# Fitting a minibinder to a GyrI-like domain

A tryptophan on a loop near the target's C-terminus marked one edge of a broad site, which ran across hydrophobic strands to a helix and its neighboring loops. The target was a GyrI-like domain-containing protein from Aeromonas simiae, and the binder was a 93-residue helical minibinder ending in a long loop.

Target sequence: MEIITLPERTVLAQTHTLTLALAEVGLRSATTCPALEQLARQLGLTIDGPWQFVAEGLPERADHPFTLRICLPVQGEHPALTRLPACRCARRLYQGPLNALFEQGYSPLLAAIRAEGRPLIGESREVYHHWAGPDSPDNRIEIQFVLA

Starting binder: SLEEQEKIEKAVDELLEMLRKLYRMAKGKATKEEVKAFQDEILEYLKENGLGEMYDVLKDIFDAYNKKGLESLFGNVSNKDYPGDFFFSFQNR

Backbone model:
Amino acid sequence: MEIITLPERTVLAQTHTLTLALAEVGLRSATTCPALEQLARQLGLTIDGPWQFVAEGLPERADHPFTLRICLPVQGEHPALTRLPACRCARRLYQGPLNALFEQGYSPLLAAIRAEGRPLIGESREVYHHWAGPDSPDNRIEIQFVLA
Amino acid sequence: SLEEQEKIEKAVDELLEMLRKLYRMAKGKATKEEVKAFQDEILEYLKENGLGEMYDVLKDIFDAYNKKGLESLFGNVSNKDYPGDFFFSFQNR
Repeated sequence: MEIITLPERTVLAQTHTLTLALAEVGLRSATTCPALEQLARQLGLTIDGPWQFVAEGLPERADHPFTLRICLPVQGEHPALTRLPACRCARRLYQGPLNALFEQGYSPLLAAIRAEGRPLIGESREVYHHWAGPDSPDNRIEIQFVLA
Repeated sequence: SLEEQEKIEKAVDELLEMLRKLYRMAKGKATKEEVKAFQDEILEYLKENGLGEMYDVLKDIFDAYNKKGLESLFGNVSNKDYPGDFFFSFQNR
């Protein structure tokens, strides 16, 4: 676990209310992500970082709704741009297929946060440094929990 | 175009509402025949509303549900091009 301060980033983003059931996140991202990339091209913006999926209201059950903000970091100026806020976070890098993300990524990070007695504010982020499909051992996903 | 993307995003909104209804039917008192019929309605909706690329993925999920039951509805979507899976809840395994 690493504790860091993250800078504010300029992003193109869309916010959705989703559940973790029925592959909703994957179905939504399959259209939102290419739409955001196309928008960046149409507006002359340069993509300048990996996808960041920002969740609020982390569900304890797969069928409970949460808010997901899909963020594409960009350089440039346009009225459509928004901010991904600066924050202090606890983070862990996970490399491997998606099916071990919880047990090998989330669980150790949450245990370390609890061991240090740090309160969580209910926002988490996934930074997709590399994505090659859900079964790929080469995925590199940074898990971040925003700290109070 | 931006207009075409807005149409697609609205179609996904409707799709997700249909999937949430399917999930409630599968958890509830709907018969297997009613669940199957609604699955077929969802697959037809994909073809009619520009979501044909999702057809095979959703059909595979529905087929797994029909054989293995409710837990198959929490599977991952296979997509090489974009991240599409977020973690399950801390309690879901």

All structures and outcomes here were predicted by a model, and none was verified by experiment. Each variant added two binder mutations to the best design so far, called the parent. Residues belong to the binder unless assigned to the target.

## The binder's helices and adjoining loop

E9R with L58G greatly reduced predicted binding. In helix 1, E9 had formed a salt bridge with target R28 and hydrogen bonds with target T31 and T32, while L58 in helix 3 had rested on target L27. The variant could not be placed reliably. Arginine may have repelled target R28, and glycine may have loosened helix 3.

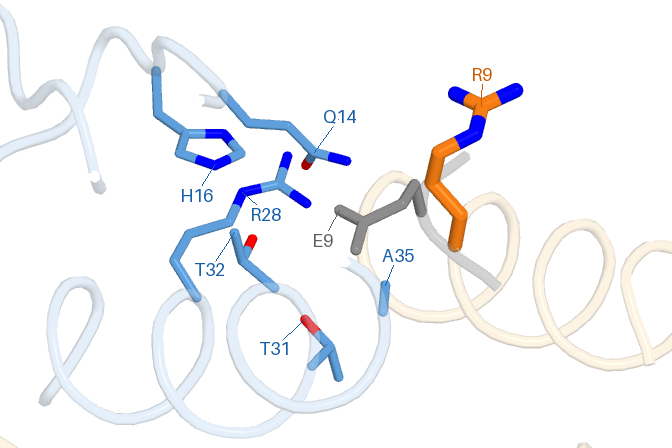
E9R near target R28, T31 and T32, with the old side chain gray, the new one orange and target residues blue. These views use one predicted model apiece and draw its polar contacts as dashes; only those that persist from model to model count as bonds in the text.

Q5N and V12P, both in helix 1, scored below the parent. Q5 had touched target A35 and hydrogen-bonded to target Q38, and V12 had packed against target R28 and T31. No dependable pose emerged, but asparagine has less reach than glutamine, and proline tends to break helices.

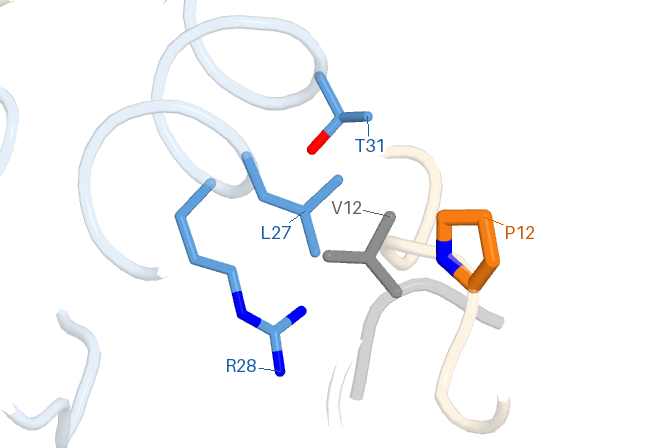
V12P beside target L27, R28 and T31.

With Y23R and L73F, predicted binding was reduced. Y23 in helix 1 and L73 in the loop had both packed on target L22, with L73 adding a backbone hydrogen bond. The new pose was uncertain, though a charge and a bulkier ring may have fitted poorly around that leucine.

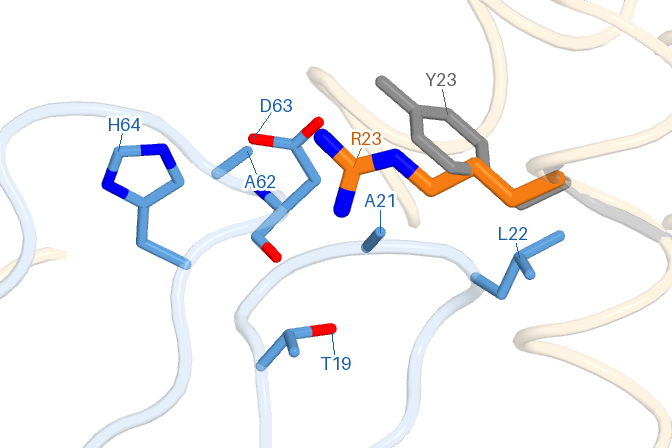
Y23R, laid onto the parent's pose, near target A21, L22 and D63.

L58A plus D81L also scored below the parent. Alanine shortened the side chain that had reached target L27, and leucine replaced a loop aspartate that only grazed target W131. With no trustworthy pose, the cause remained unclear.

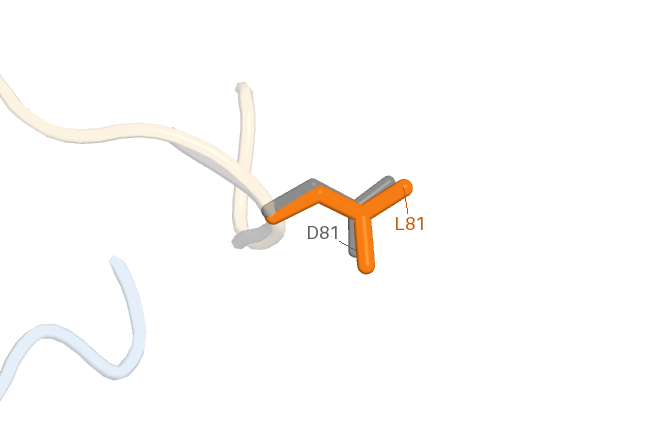
D81L, with no target residue close enough to be drawn.

## The target helix at L27 and the loop before it

E9D with M54F improved predicted binding, and this variant became the parent. M54 in helix 3 had touched only target L27, whereas F54 also covered target A30 and T31, and L15 now reached target L27 too. The shorter D9 gave up the glutamate's salt bridge and hydrogen bonds. Broader nonpolar packing plausibly outweighed that loss, although neither mutation was tested alone.

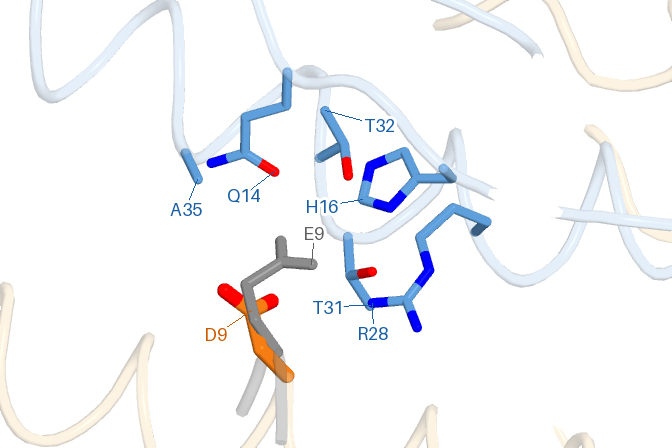
E9D near target Q14, R28 and T31.

I8E and F54Y scored below this new parent. E8 still touched target T31, as the isoleucine had, while Y54 kept target L27 and A30 but lost T31. Both mutations put polar groups on a largely nonpolar contact, where shedding water may have been costly.

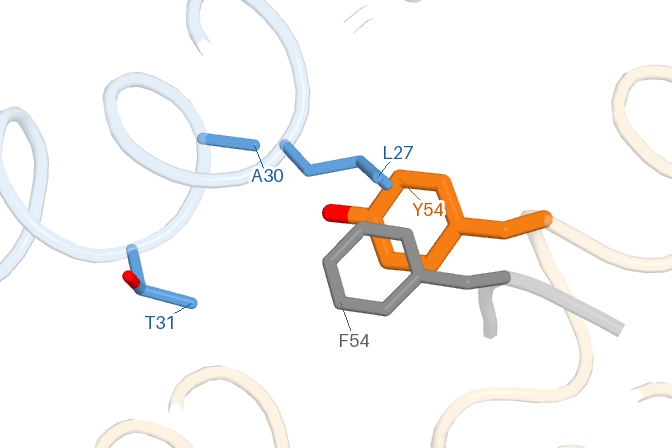
F54Y against target L27, A30 and T31.

Predicted binding was reduced by L15E with L16A in helix 1. Both leucines had packed on target L27. E15 kept that contact but brought a charge to it, and A16 reached only target E24. The target leucine probably preferred its fuller hydrophobic cover.

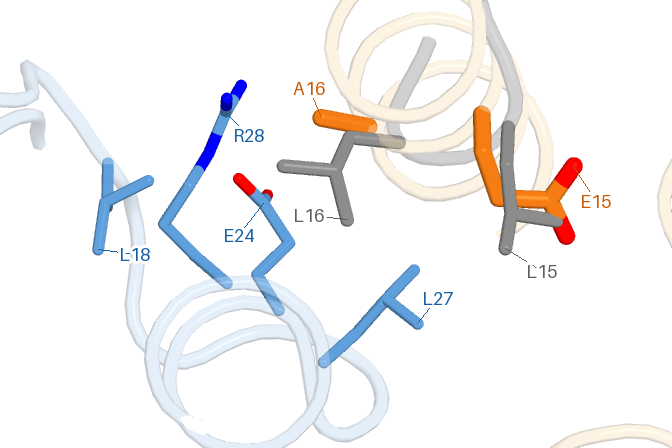
L15E and L16A near target E24, L27 and R28.

Y23E combined with F88W scored below the parent. The tyrosine had lain against target A21, L22 and D63, and glutamate traded that packing for a negative charge close to target D63. Loop position 88 had no stable target contact before or after, so position 23 was the likelier cause.

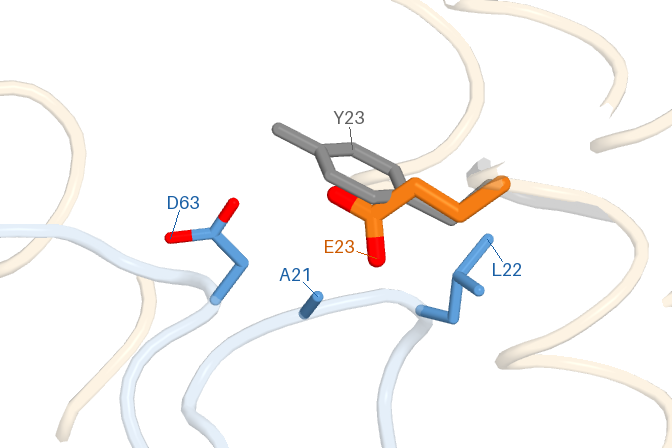
Y23E beside target A21, L22 and D63.

## The binder's loop and the target's strands

V12Y with F86V sharply reduced predicted binding. F86 had filled a pocket formed by target V25, F53, A55, L68 and E126, but valine merely brushed target L101 and E126. Y12 kept target T31 and exchanged target R28 for L27. Vacating the pocket seemed the larger change, though the tyrosine may have contributed.

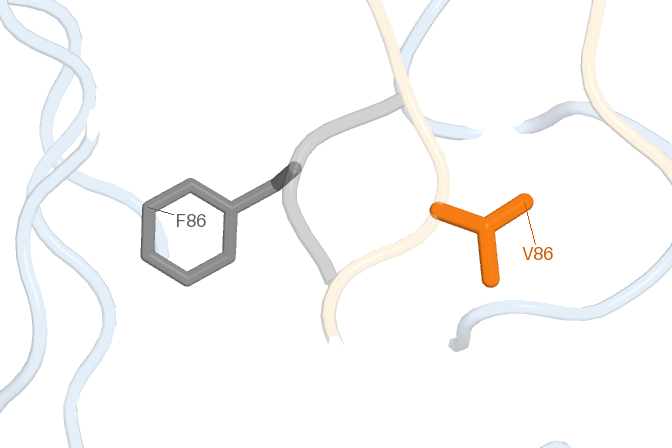
F86V, with the old binder laid onto the new pose and no target residue close enough to be drawn.

The loop mutations D85Y and R93Y scored below the parent. Position 85 moved from target L98 to E126, while position 93 went from grazing target E103 to no lasting contact. G84 lost its backbone hydrogen bond to target G26, and F86 lost target F53 and A55, suggesting that the loop had been unseated.

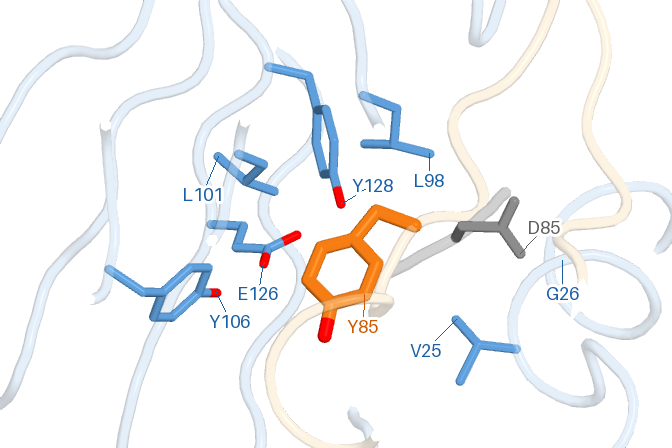
D85Y among target L98, L101, E126 and Y128.

S78H with F90M left predicted binding about unchanged, and the parent was kept. H78 packed on target P134, which serine had only skimmed, and position 90 switched from target F102 to A62. These exchanges may have canceled out or simply mattered little.

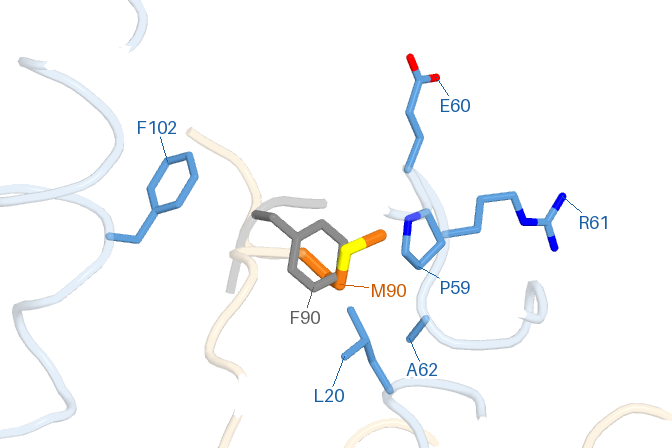
F90M with target R61, A62 and F102.

F74M paired with F90M likewise scored level with the parent and was not adopted. M74 preserved the phenylalanine's packing on target A21 and A62, while M90 found no consistent partner. Neither aromatic ring appeared essential.

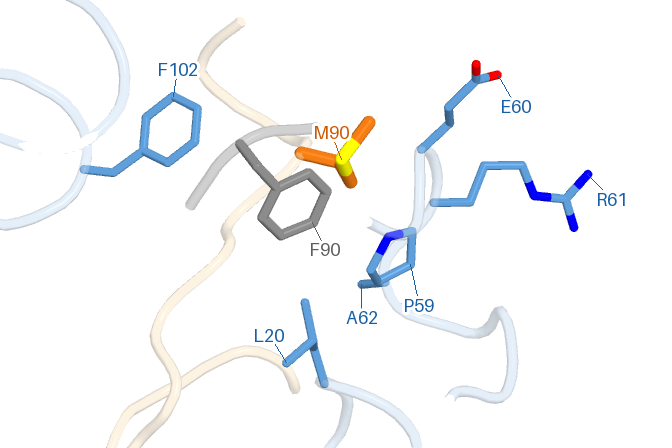
F90M near target L20, A62 and F102.

## Around target L22, W131 and the pocket

D9E with L19R reduced predicted binding. E9 restored the salt bridge to target R28 and the hydrogen bonds to target T31 and T32. In helix 1, L19 had packed on target L22, and R19 kept this while adding a hydrogen bond to its backbone and a contact with target L27. The added contacts did not explain the outcome, but burying a charge between leucines could have.

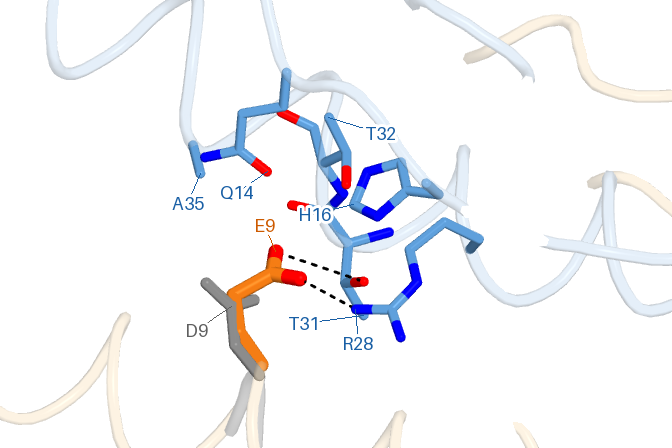
D9E near target R28, T31 and T32.

Y82M and Q91W scored below the parent. Y82 had nestled against target C33, P34, E37 and W51, hydrogen-bonding to target E37 and, through its backbone, to target W131. The pose shifted: M82 went to target F102, while W91 left the glutamine's place by target R61 and A62 for target C33, W51 and W131. F86 lost target F53 and A55, so the substitute ring apparently could not preserve the loop's fit.

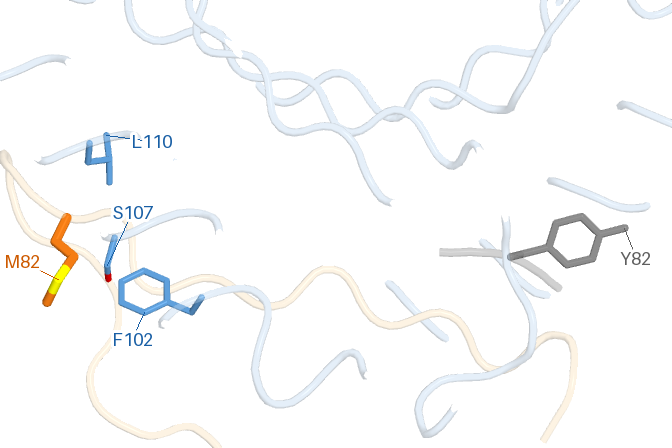
Y82M near target F102, S107 and L110, with the old binder laid onto the new pose.

For G84W with F86Q, predicted binding was reduced. G84 had made a backbone hydrogen bond to target G26, but in a shifted pose W84 lay on target L58. Q86 left the pocket, making only faint contact with target L20 and V25. The loop probably needed glycine's compactness, phenylalanine's hydrophobic bulk, or both.

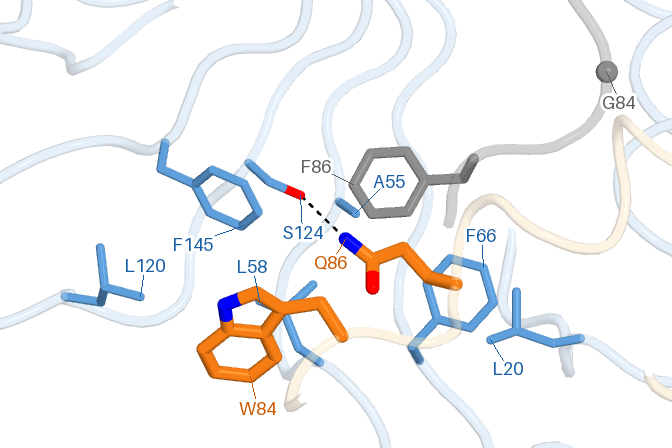
G84W and F86Q near target L20, A55 and L58, with the old binder laid onto the new pose.

L58Y with F74D greatly improved predicted binding, and both mutations were kept. In this parent, L58 had no persistent target contact, whereas Y58 packed on target L22 and A23 and hydrogen-bonded to the L22 backbone. D74 retained target A62 but released target A21. I61 also reached target L22, and G75 gained a backbone hydrogen bond to target L20. Tyrosine's combination of ring and hydroxyl was a plausible cause, but aspartate may also have helped the loop settle.

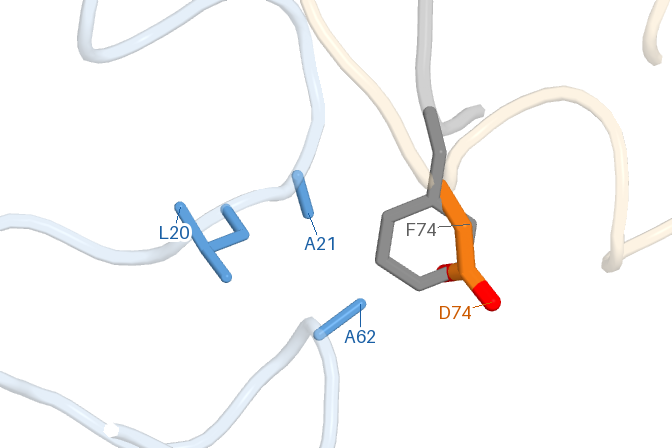
F74D near target L20, A21 and A62, with the old binder laid onto the new pose.

## The whole interface

The best design carried E9D, M54F, L58Y and F74D. It scored far above the start, with a confidently modelled interface.

Final binder: SLEEQEKIDKAVDELLEMLRKLYRMAKGKATKEEVKAFQDEILEYLKENGLGEFYDVYKDIFDAYNKKGLESLDGNVSNKDYPGDFFFSFQNR

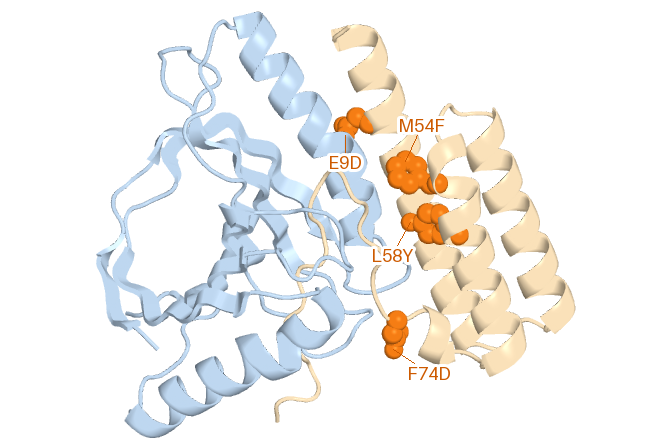
The final complex, with the target pale blue, the binder pale orange and the changed side chains as orange spheres.

Because mutations came in pairs, preferences at single positions remained inferences. The predictions favored hydrophobic cover for target L27, supplied by V12, L15, L16 and F54. Around target L22 they favored L19, Y23, I61, L73 and a tyrosine at 58 able to reach the target backbone. Salt bridges bordered this packing in the final model: D9 and D13 with target R28, R20 with target E24, and K27 with target D63.

In the loop, the predictions favored Y82 near target E37 and W131, glycine at 84 against target G26, and phenylalanine at 86 in the pocket by target F53 and A55. Positions 74, 78 and 90 appeared more tolerant. The changes to avoid, by these predictions, were proline or glycine in the contacting helices, charges against target L22 or L27, like charges facing target R28 or D63, added bulk at 84 or 85, and small or polar side chains at 86.